# Substitutions in an antibody Fv against a GYD domain protein

The target is a GYD domain-containing protein from Alphaproteobacteria. Its site combines a helix, strands and loops, with many acidic side chains among a few hydrophobic ones.

Target sequence: MIVRFRYGSTNLNRLFELEDNIEAAIKAAHAGEFDGDEIATDGSDGFLYMFGPSADRLFEVVIPVLKTVDFMRGAEVTRKYGPMGKEVQETTTVLPDK

Starting Fv: VH: QVQLQQSGGGSVKPGGSLKLSCSASGFTISDYVMSWVRQTPEKRLEWVASMDLQGDENYPDTVKGRFTISRDTVKNIVYLQMSSLRSEDTAMYYCVRLEGYVMYWGQGTTVTVSS VL: DVLLTQTPLSLPVSLGEQASISCRSSQSVTRRKTNKYVEWYLQKPGQSPKLLIYKASNRESGVPDRFSGSGSGTDFTLKISRVEAEDLGIYYCFQTLQVPRTFGGGTKLEIK

A model of the two together, with the target as the first chain:
């Protein structure tokens, strides 16, 4: 599962707190692994990477955590049903702006 | 084209004040992280002020409380207000726009603090 | 604040030689073993600094493959496999893990 978002800050502390909360939620649910971030130097475009046996289960576990912060409003959450780096079935959900 | 035109530098005595200006063209300053970076005579680079998209400011401890970044979104100008200046603040001051991993630098403005 | 210490401060080389520049941080700039918040910049004479390497090892678009970055934790290295005249200038490492963002002290690459 891949989360694409706009962060808008060079201070990554809020991003890192969110990542730690996502990782804890995934581990507690035994839903997979959190695989880290890709964030531009200007803190604009960011990606969160995670994987597990069920993309839908990751989605159920992770979406409530994403909704705890304002910078995930409008984020694109892509569930990939297969191996990372290959062409697979996917669905994208856009988080609410409000 | 992205252009950053700087002004407002000069010589001042310790304890003095200066306000640097950075006039931007080719983009809207509120859409980007805008920063001030200084290069000392020894060629050290120091990040001295940054303003992110939400308008949040950050400063290193060396200038915190003495330097303030601000912007005028109507005139498309970024400012650095410097007060309580010290000889250690002597440097070339650059206005910098961040876009992704890329920095766009102004031409630089010299600030000299000496008695 | 994260202190970055670069060595050497001055690096004289002959054209075609390999150059190696070290950057050490006062604390780890790596998360989850693989997320590395280090960049390398080159400031050519009379120019502003330009990005060479991001995330410790990724070359920016248009940067020749003779440039390579490596490292983890607190120790990072930039290598130039065959130095060319256009590579002369001052090299800086830069950390993006925390604010204030900080540069290394610089390494001047110059011809013998």
């Amino acid at each position: 599962m891949i989360v694409r978002f706009r962060y808008g800050s060079t201070n990554l502390n809020r991003l890192f707190e969110l990542e730690d909360n996502i990782e804890a939620a995934i581990k507690a649910a035994h839903a997979g692994e959190f695989d880290g971030d890709e964030i531009a130097t200007d803190g604009s475009d960011g990606f969160l990477y995670m994987f597990g046996p069920s993309a839908d289960r990751l989605f159920e576990v992770v979406i409530p955590v994403l909704k705890t912060v304002d910078f995930m409003r409008g984020a694109e959450v892509t569930r990939k049903y297969g191996p990372m780096g290959k062409e697979v079935q996917e669905t994208t959900t856009v988080l609410p702006d409000k | 084209q992205v252009q950053l035109q700087q002004s407002g530098g000069g010589s001042v005595k310790p304890g003095g004040s200066l306000k640097l200006s950075c006039s931007a063209s080719g983009f809207t300053i509120s859409d980007y992280v805008m920063s001030w970076v200084r290069q000392t005579p020894e060629k050290r680079l120091e990040w001295v002020a940054s303003m992110d998209l939400q308008g949040d400011e950050n400063y290193p401890d060396t200038v915190k409380g003495r330097f303030t970044i601000s912007r005028d979104t109507v005139k498309n100008i970024v400012y650095l207000q410097m007060s309580s200046l010290r000889s250690e603040d002597t440097a070339m001051y650059y206005c910098v726009r961040l876009e992704g991993y890329v920095m766009y630098w102004g031409q630089g403005t010299t600030v000299t603090v000496s008695s | 604040d994260v202190l970055l210490t670069q060595t050497p401060l001055s690096l004289p080389v002959s054209l075609g030689e390999q150059a190696s520049i070290s950057c050490r941080s006062s604390q780890s700039v790596t998360r989850r073993k693989t997320n590395k918040y280090v960049e390398w910049y080159l400031q050519k004479p009379g120019q502003s600094p330009k990005l060479l390497i991001y995330k410790a090892s990724n070359r920016e678009s248009g940067v020749p493959d003779r440039f390579s970055g490596s490292g983890s934790g607190t120790d990072f290295t930039l290598k130039i496999s065959r130095v060319e005249a256009e590579d002369l200038g001052i090299y800086y490492c830069f950390q993006t893990l925390q604010v204030p963002r900080t540069f290394g002290g610089g390494t001047k690459l110059e011809i013998k």

Numbering is sequential along each chain. Binder residues are marked VH or VL, and unmarked residues are the target's. All structures are computed, and each effect on binding comes from a calculated interface score rather than an experiment.

## VL V99→L

Q: VL V99, in CDR-L3, rests against N11. What does leucine do here?

A: It is predicted to be helpful, and the mutant becomes the running best. Leucine keeps N11 and also reaches T10, although VL R101 loses its hydrogen bond to the T10 backbone. The longer side chain probably covers this target loop better.

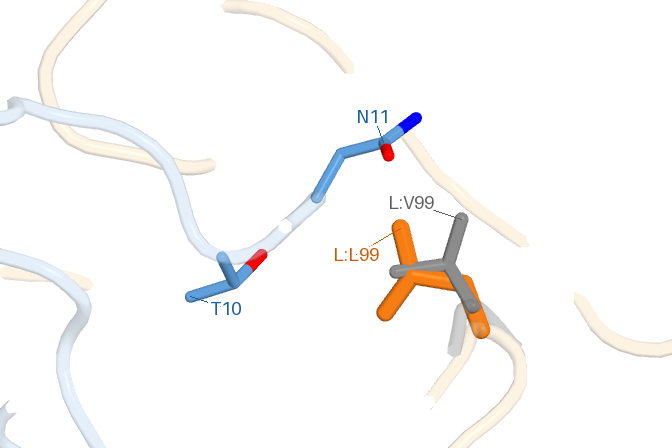
VL V99→L beside T10 and N11, with the old side chain gray, the new one orange and target residues blue. In every panel, a dashed line is a polar contact in that particular model; a bond that most other predictions lack is treated as absent in the text.

## VL R31→H

Q: VL R31, in CDR-L1, lies against F16 and forms salt bridges with E19 and D20 on the helix. How does histidine compare?

A: It is far inferior by the score. Histidine still touches F16 and hydrogen-bonds to E19, but the salt bridges vanish. A shorter, mostly neutral side chain seems a poor match for this acidic surface.

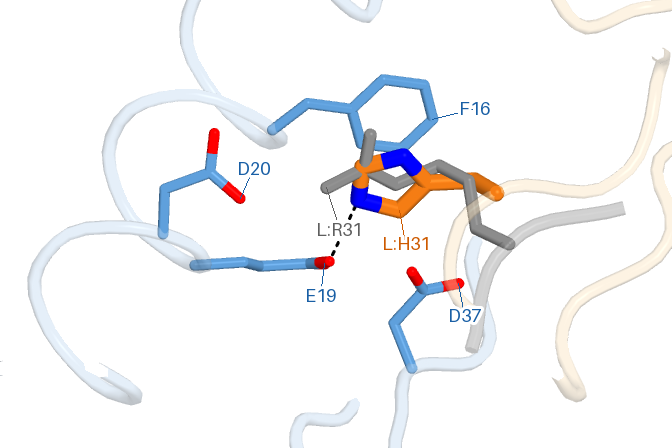
VL R31→H with F16, E19, D20 and D37.

## VH Y101→D + VL R32→N + VL K55→R + VL L97→P

Q: VH Y101 touches A40 and hydrogen-bonds to the I39 backbone. VL R32 pairs with E19, D20 and E23, VL K55 pairs with E38, and VL L97 touches F16. What if all four change?

A: The combination is predicted to be very harmful. The pose shifts, VH D101 has no stable contact, and VL N32 and VL R55 only graze the target, while VL P97 keeps F16. Removing positive charge and adding negative charge plausibly hurts at an acidic site, though no substitution is isolated.

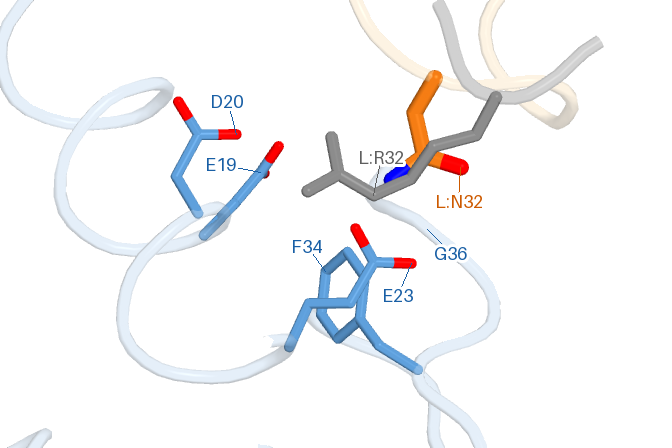
VL R32→N with E19, D20, E23, F34 and G36.

## VH V33→L + VH L98→I + VH Y101→N + VL K55→R

Q: VH V33 touches T10 and D42, VH L98 touches T41 and D42, VH Y101 meets I39 and A40, and VL K55 pairs with E38. How does this set fare?

A: It is predicted to be harmless but brings no gain, so the running best stays. VH L33, VH I98 and VL R55 keep their predecessors' contacts, while VH N101 hydrogen-bonds to T41 instead. Largely preserved chemistry probably explains the tie.

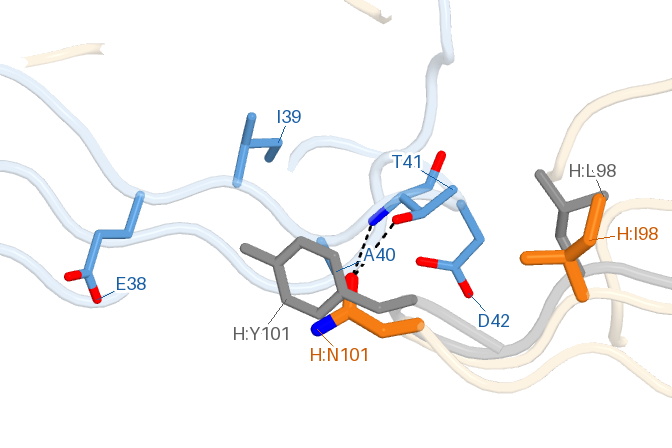
VH Y101→N + VH L98→I beside the target stretch from E38 to D42.

## VL R101→W

Q: VL R101, in CDR-L3, lies against T10 and T41 and hydrogen-bonds to the T41 backbone. What happens with tryptophan?

A: The mutant is superior by the score and is carried forward. Tryptophan covers the same threonines without the hydrogen bond. VL T96 now packs against T41 in place of VL E39, and VL L99 loses T10. This spot may suit a broad ring better than a charge.

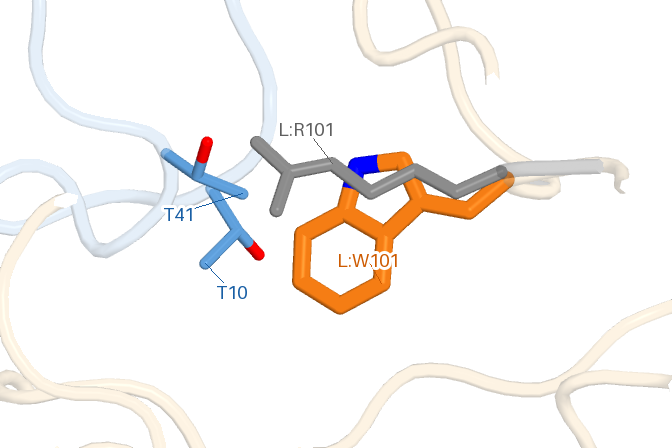
VL R101→W with T10 and T41.

## VL R32→G

Q: VL R32 touches F34 and forms salt bridges with E19, D20 and E23. What follows from removing its side chain?

A: Glycine is predicted to be harmful. It makes no lasting contact, and a new hydrogen bond from VL N35 to D37 apparently cannot replace the lost charge pairing.

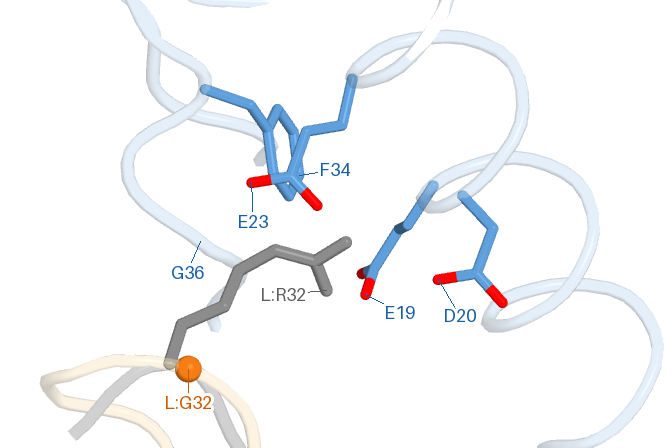
VL R32→G with E19, D20, E23, F34 and G36.

## VH L98→K + VH G100→V + VH Y101→T + VL R32→H

Q: In CDR-H3, VH L98 touches T41, VH G100 bonds backbone to backbone with T41 and D42, and VH Y101 meets I39 and A40. VL R32 pairs with the helix acids. What do these replacements do?

A: By the score, the mutant is far inferior. It cannot be placed reliably on the target, so contacts cannot explain the result or single out a substitution.

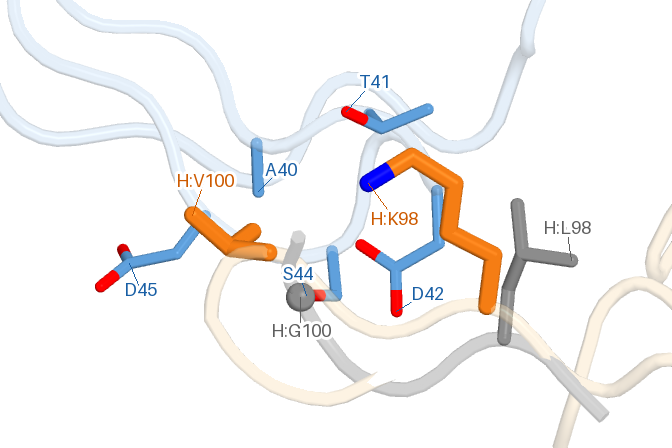
VH G100→V + VH L98→K, laid onto the running best's pose, near A40, T41, D42, S44 and D45.

## VL Y37→L

Q: VL Y37, in CDR-L1, sits against L12 and F16 and hydrogen-bonds to D37. How does leucine fare?

A: It is predicted to be very harmful. Leucine only brushes L12, and neighbouring contacts rearrange: VL N35 lets go of G36 and D37, while VL K33 and VL T34 gain polar contacts. Leucine probably lacks the reach for this patch, and it has no hydroxyl for D37.

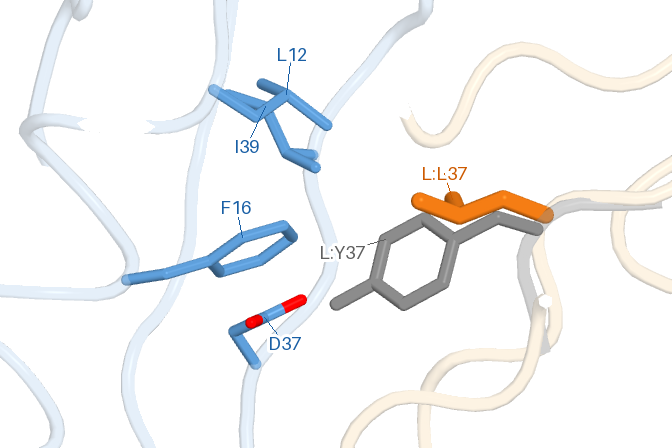
VL Y37→L with L12, F16, D37 and I39.

## VH G100→N

Q: VH G100 holds T41 and D42 through its backbone. What does adding a side chain do?

A: The score is about level, and this harmless substitution is not kept. Asparagine preserves the backbone bonds, touches A40 and hydrogen-bonds to S44. The added contacts bring no evident gain, suggesting that the backbone matters most here.

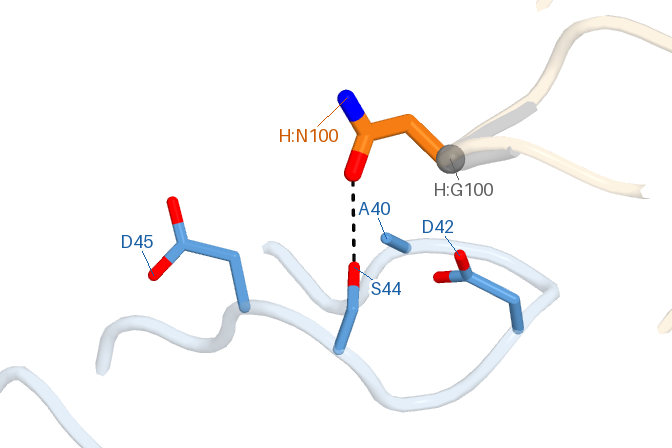
VH G100→N with A40, D42, S44 and D45.

## VH Q54→N + VL R32→K + VL K33→R + VL N35→S

Q: VH Q54 touches G8, and VL R32 meets F34 and the helix acids. VL K33 has no stable contact, while VL N35 touches G36 and D37 and bonds to the latter's backbone. What comes of changing them together?

A: The set is predicted to be helpful and joins the running best. VL K32 keeps only E23 among the helix acids but lies along F34, D35 and G36. VL R33 forms a salt bridge with D35, and both it and VL T34 bond backbone to backbone with that residue. VL S35 retains the D37 bond. VH N54 only grazes G8 and S9, while VH D52 gains T10. Closer pairing of CDR-L1 with the target strand is a likely reason, but the credit belongs to the group.

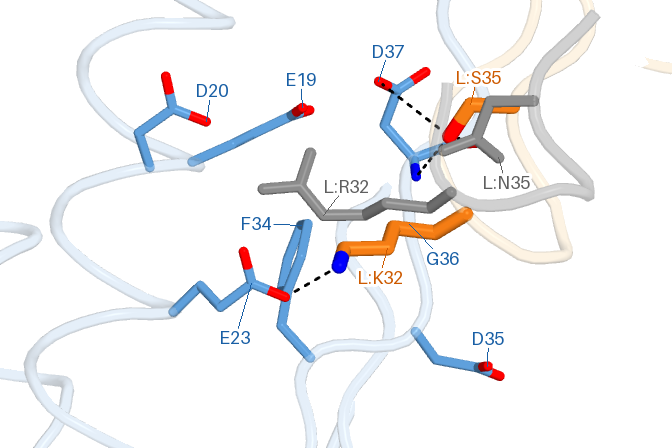
VL R32→K + VL N35→S with E19, D20, E23 and the stretch from F34 to D37.

## VL S35→D

Q: VL S35 hydrogen-bonds to the D37 backbone. What does aspartate do there?

A: This mutant is inferior by the score. Aspartate touches D37 but loses the bond, and its negative charge sits near E19 and D37, which probably repel it.

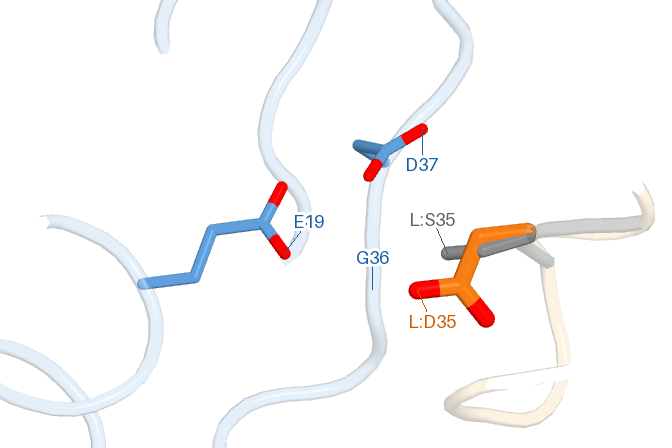
VL S35→D with E19, G36 and D37.

## VL S35→F

Q: What if phenylalanine replaces the same serine beside the D37 backbone?

A: The substitution is predicted to be very harmful. The ring rests on D37 and E38, but the serine's bond disappears, as do the backbone pairing of VL T34 with D35 and the contact of VL Y37 with I39. Bulk here may disturb the loop's fit to the strand.

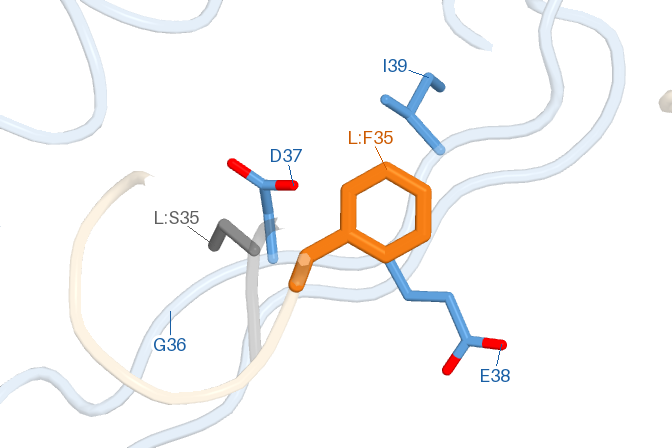
VL S35→F with G36, D37, E38 and I39.

## VH L53→F + VH G100→F + VL R31→Y + VL S35→W

Q: VH L53 touches G8 and S44, VH G100 bonds to T41 and D42, VL R31 meets F16, E19 and D20, and VL S35 bonds to D37. How do four aromatic replacements fare?

A: Together they are far inferior by the score. The rings add packing, including VH F100 on A40 and VL W35 on Y49. However, VL Y31 forms no salt bridges, and VL R33 and VL T34 lose their backbone pairing with D35. These losses probably outweigh the packing, though the blame cannot be apportioned.

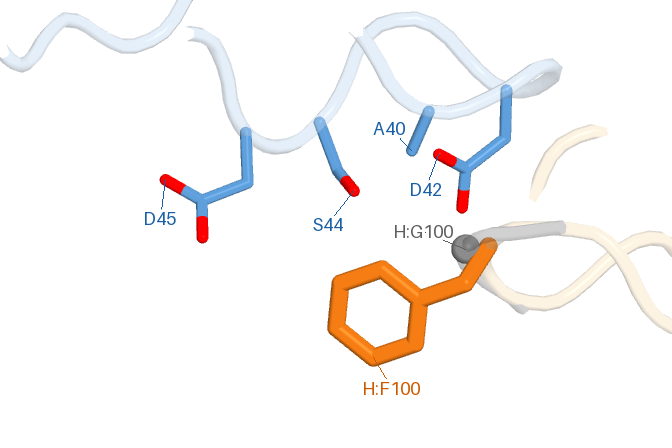
VH G100→F with A40, D42, S44 and D45.

## VH S50→R + VH N54→V + VL S35→A + VL L97→I

Q: VH S50 skims T10, VH N54 skims G8 and S9, VL S35 bonds to D37, and VL L97 touches F16. What is the effect of this set?

A: It is predicted to be very harmful. No dependable model of the complex emerges, so the cause remains open.

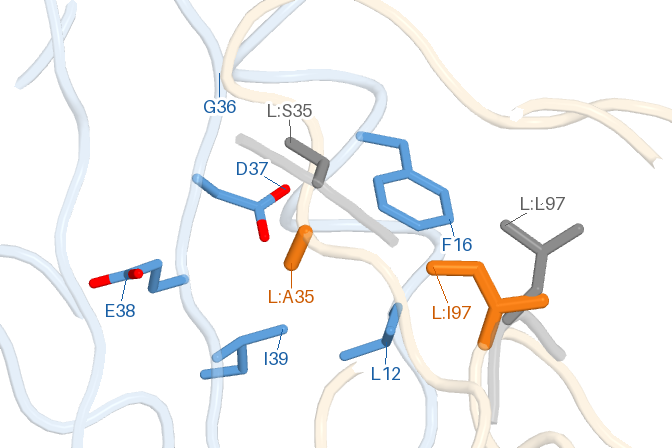
VL L97→I + VL S35→A, laid onto the running best's pose, near L12, F16 and the stretch from G36 to I39.

## VL L99→Y

Q: VL L99 rests against N11. How does tyrosine compare?

A: Tyrosine is inferior by the score. It trades N11 for packing and a hydrogen bond with T10, while VH L98 loses D42 and VL E39 loses its bond to T41. Leucine may offer a useful size between valine and a ring that unsettles its neighbours.

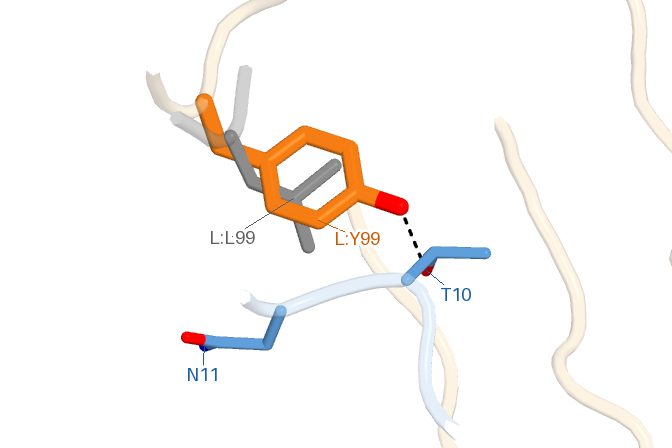
VL L99→Y with T10 and N11.

## VL Y37→S

Q: VL Y37 now touches L12, F16, D37 and I39 and hydrogen-bonds to D37. What happens with a smaller hydroxyl-bearing residue?

A: Serine is predicted to be very harmful. It makes no stable contact, nearby CDR-L1 contacts rearrange, and VL E39 loses its T41 bond. A hydroxyl seems of little use without the ring to carry it to the target.

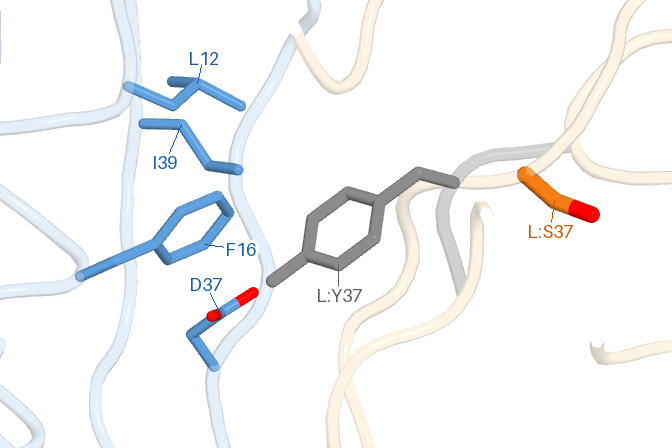
VL Y37→S with L12, F16, D37 and I39.

## VL Y37→L with the revised CDR-L1

Q: With VL Y37 against L12, F16, D37 and I39, what does leucine do in the current loop?

A: Again the mutant is far inferior by the score. Leucine just skims L12 and I39, and the backbone pairing with D35 is lost. The same outcome in both backgrounds suggests that hydrophobicity alone is insufficient.

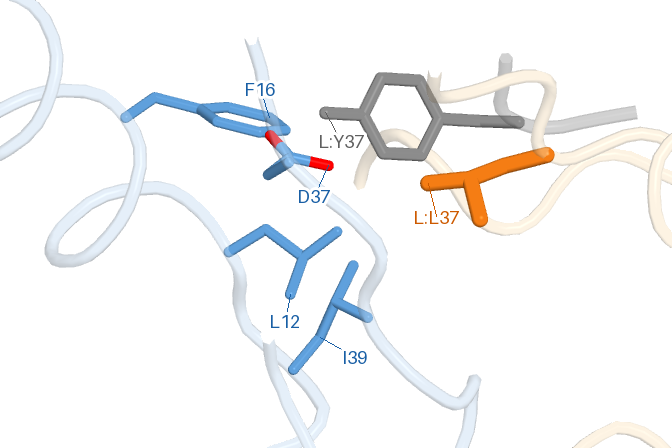
VL Y37→L beside L12, F16, D37 and I39.

## VL Y37→Q

Q: How does glutamine, long and polar, fare in place of this tyrosine against L12, F16, D37 and I39?

A: It is predicted to be very harmful. Glutamine bonds to the I39 backbone but reproduces neither the ring's packing nor its D37 bond, and VL T34, VL E39 and VL K55 also lose contacts. The position appears to need ring and hydroxyl together, although these mutants do not separate their contributions.

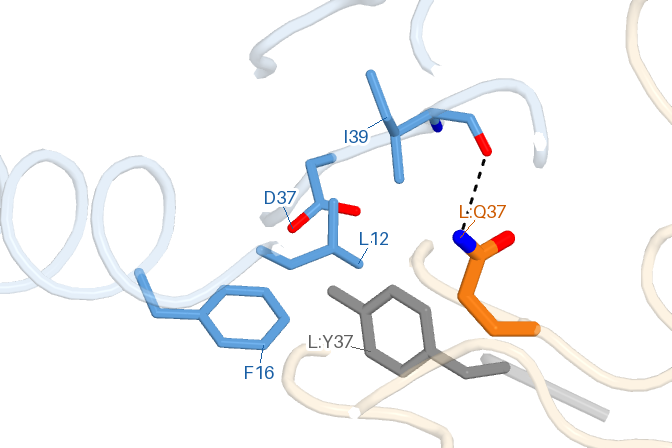
VL Y37→Q with L12, F16, D37 and I39.

## VH Q54→N + VL R32→K + VL K33→R + VL N35→S + VL V99→L + VL R101→W

The overall best carries these six substitutions. It is far superior to the start by the score, and its interface is modelled with confidence.

Final Fv: VH: QVQLQQSGGGSVKPGGSLKLSCSASGFTISDYVMSWVRQTPEKRLEWVASMDLNGDENYPDTVKGRFTISRDTVKNIVYLQMSSLRSEDTAMYYCVRLEGYVMYWGQGTTVTVSS VL: DVLLTQTPLSLPVSLGEQASISCRSSQSVTRKRTSKYVEWYLQKPGQSPKLLIYKASNRESGVPDRFSGSGSGTDFTLKISRVEAEDLGIYYCFQTLQLPWTFGGGTKLEIK

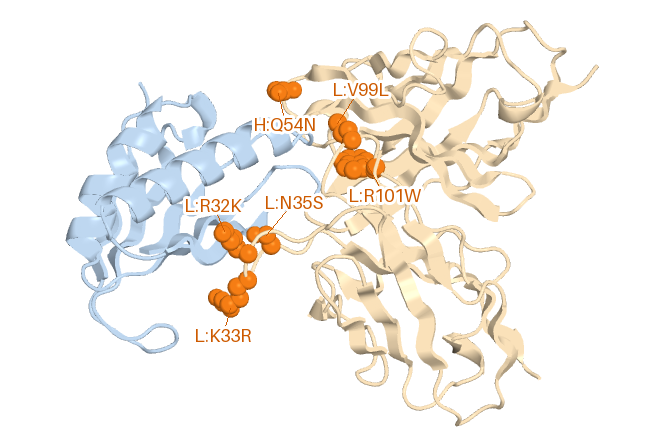
The final complex, with the target pale blue, the binder pale orange and side chains that differ from the start as orange spheres.

Q: What does this target want from a binder?

A: The predictions favor a positively charged CDR-L1: VL R31 facing E19 and D20, a basic residue at VL 32 facing E23 and, as part of a group, VL R33 beside D35. A small, neutral hydrogen-bonding residue at VL 35 suits the loop's pairing with the strand. The clearest preference is for tyrosine at VL 37, spanning L12, F16 and I39 while bonding to D37.

At the target's loops, the predictions favor leucine at VL 99, tryptophan at VL 101, and a backbone at VH 100 that bonds to T41 and D42. Similar aliphatic residues appear tolerated at VH 33 and VH 98, as does either lysine or arginine at VL 55 opposite E38.

They disfavor removing the charge at VL 31 or VL 32, placing an acid or a bulky ring at VL 35, enlarging VL 99 to tyrosine, and giving up the ring at VL 37.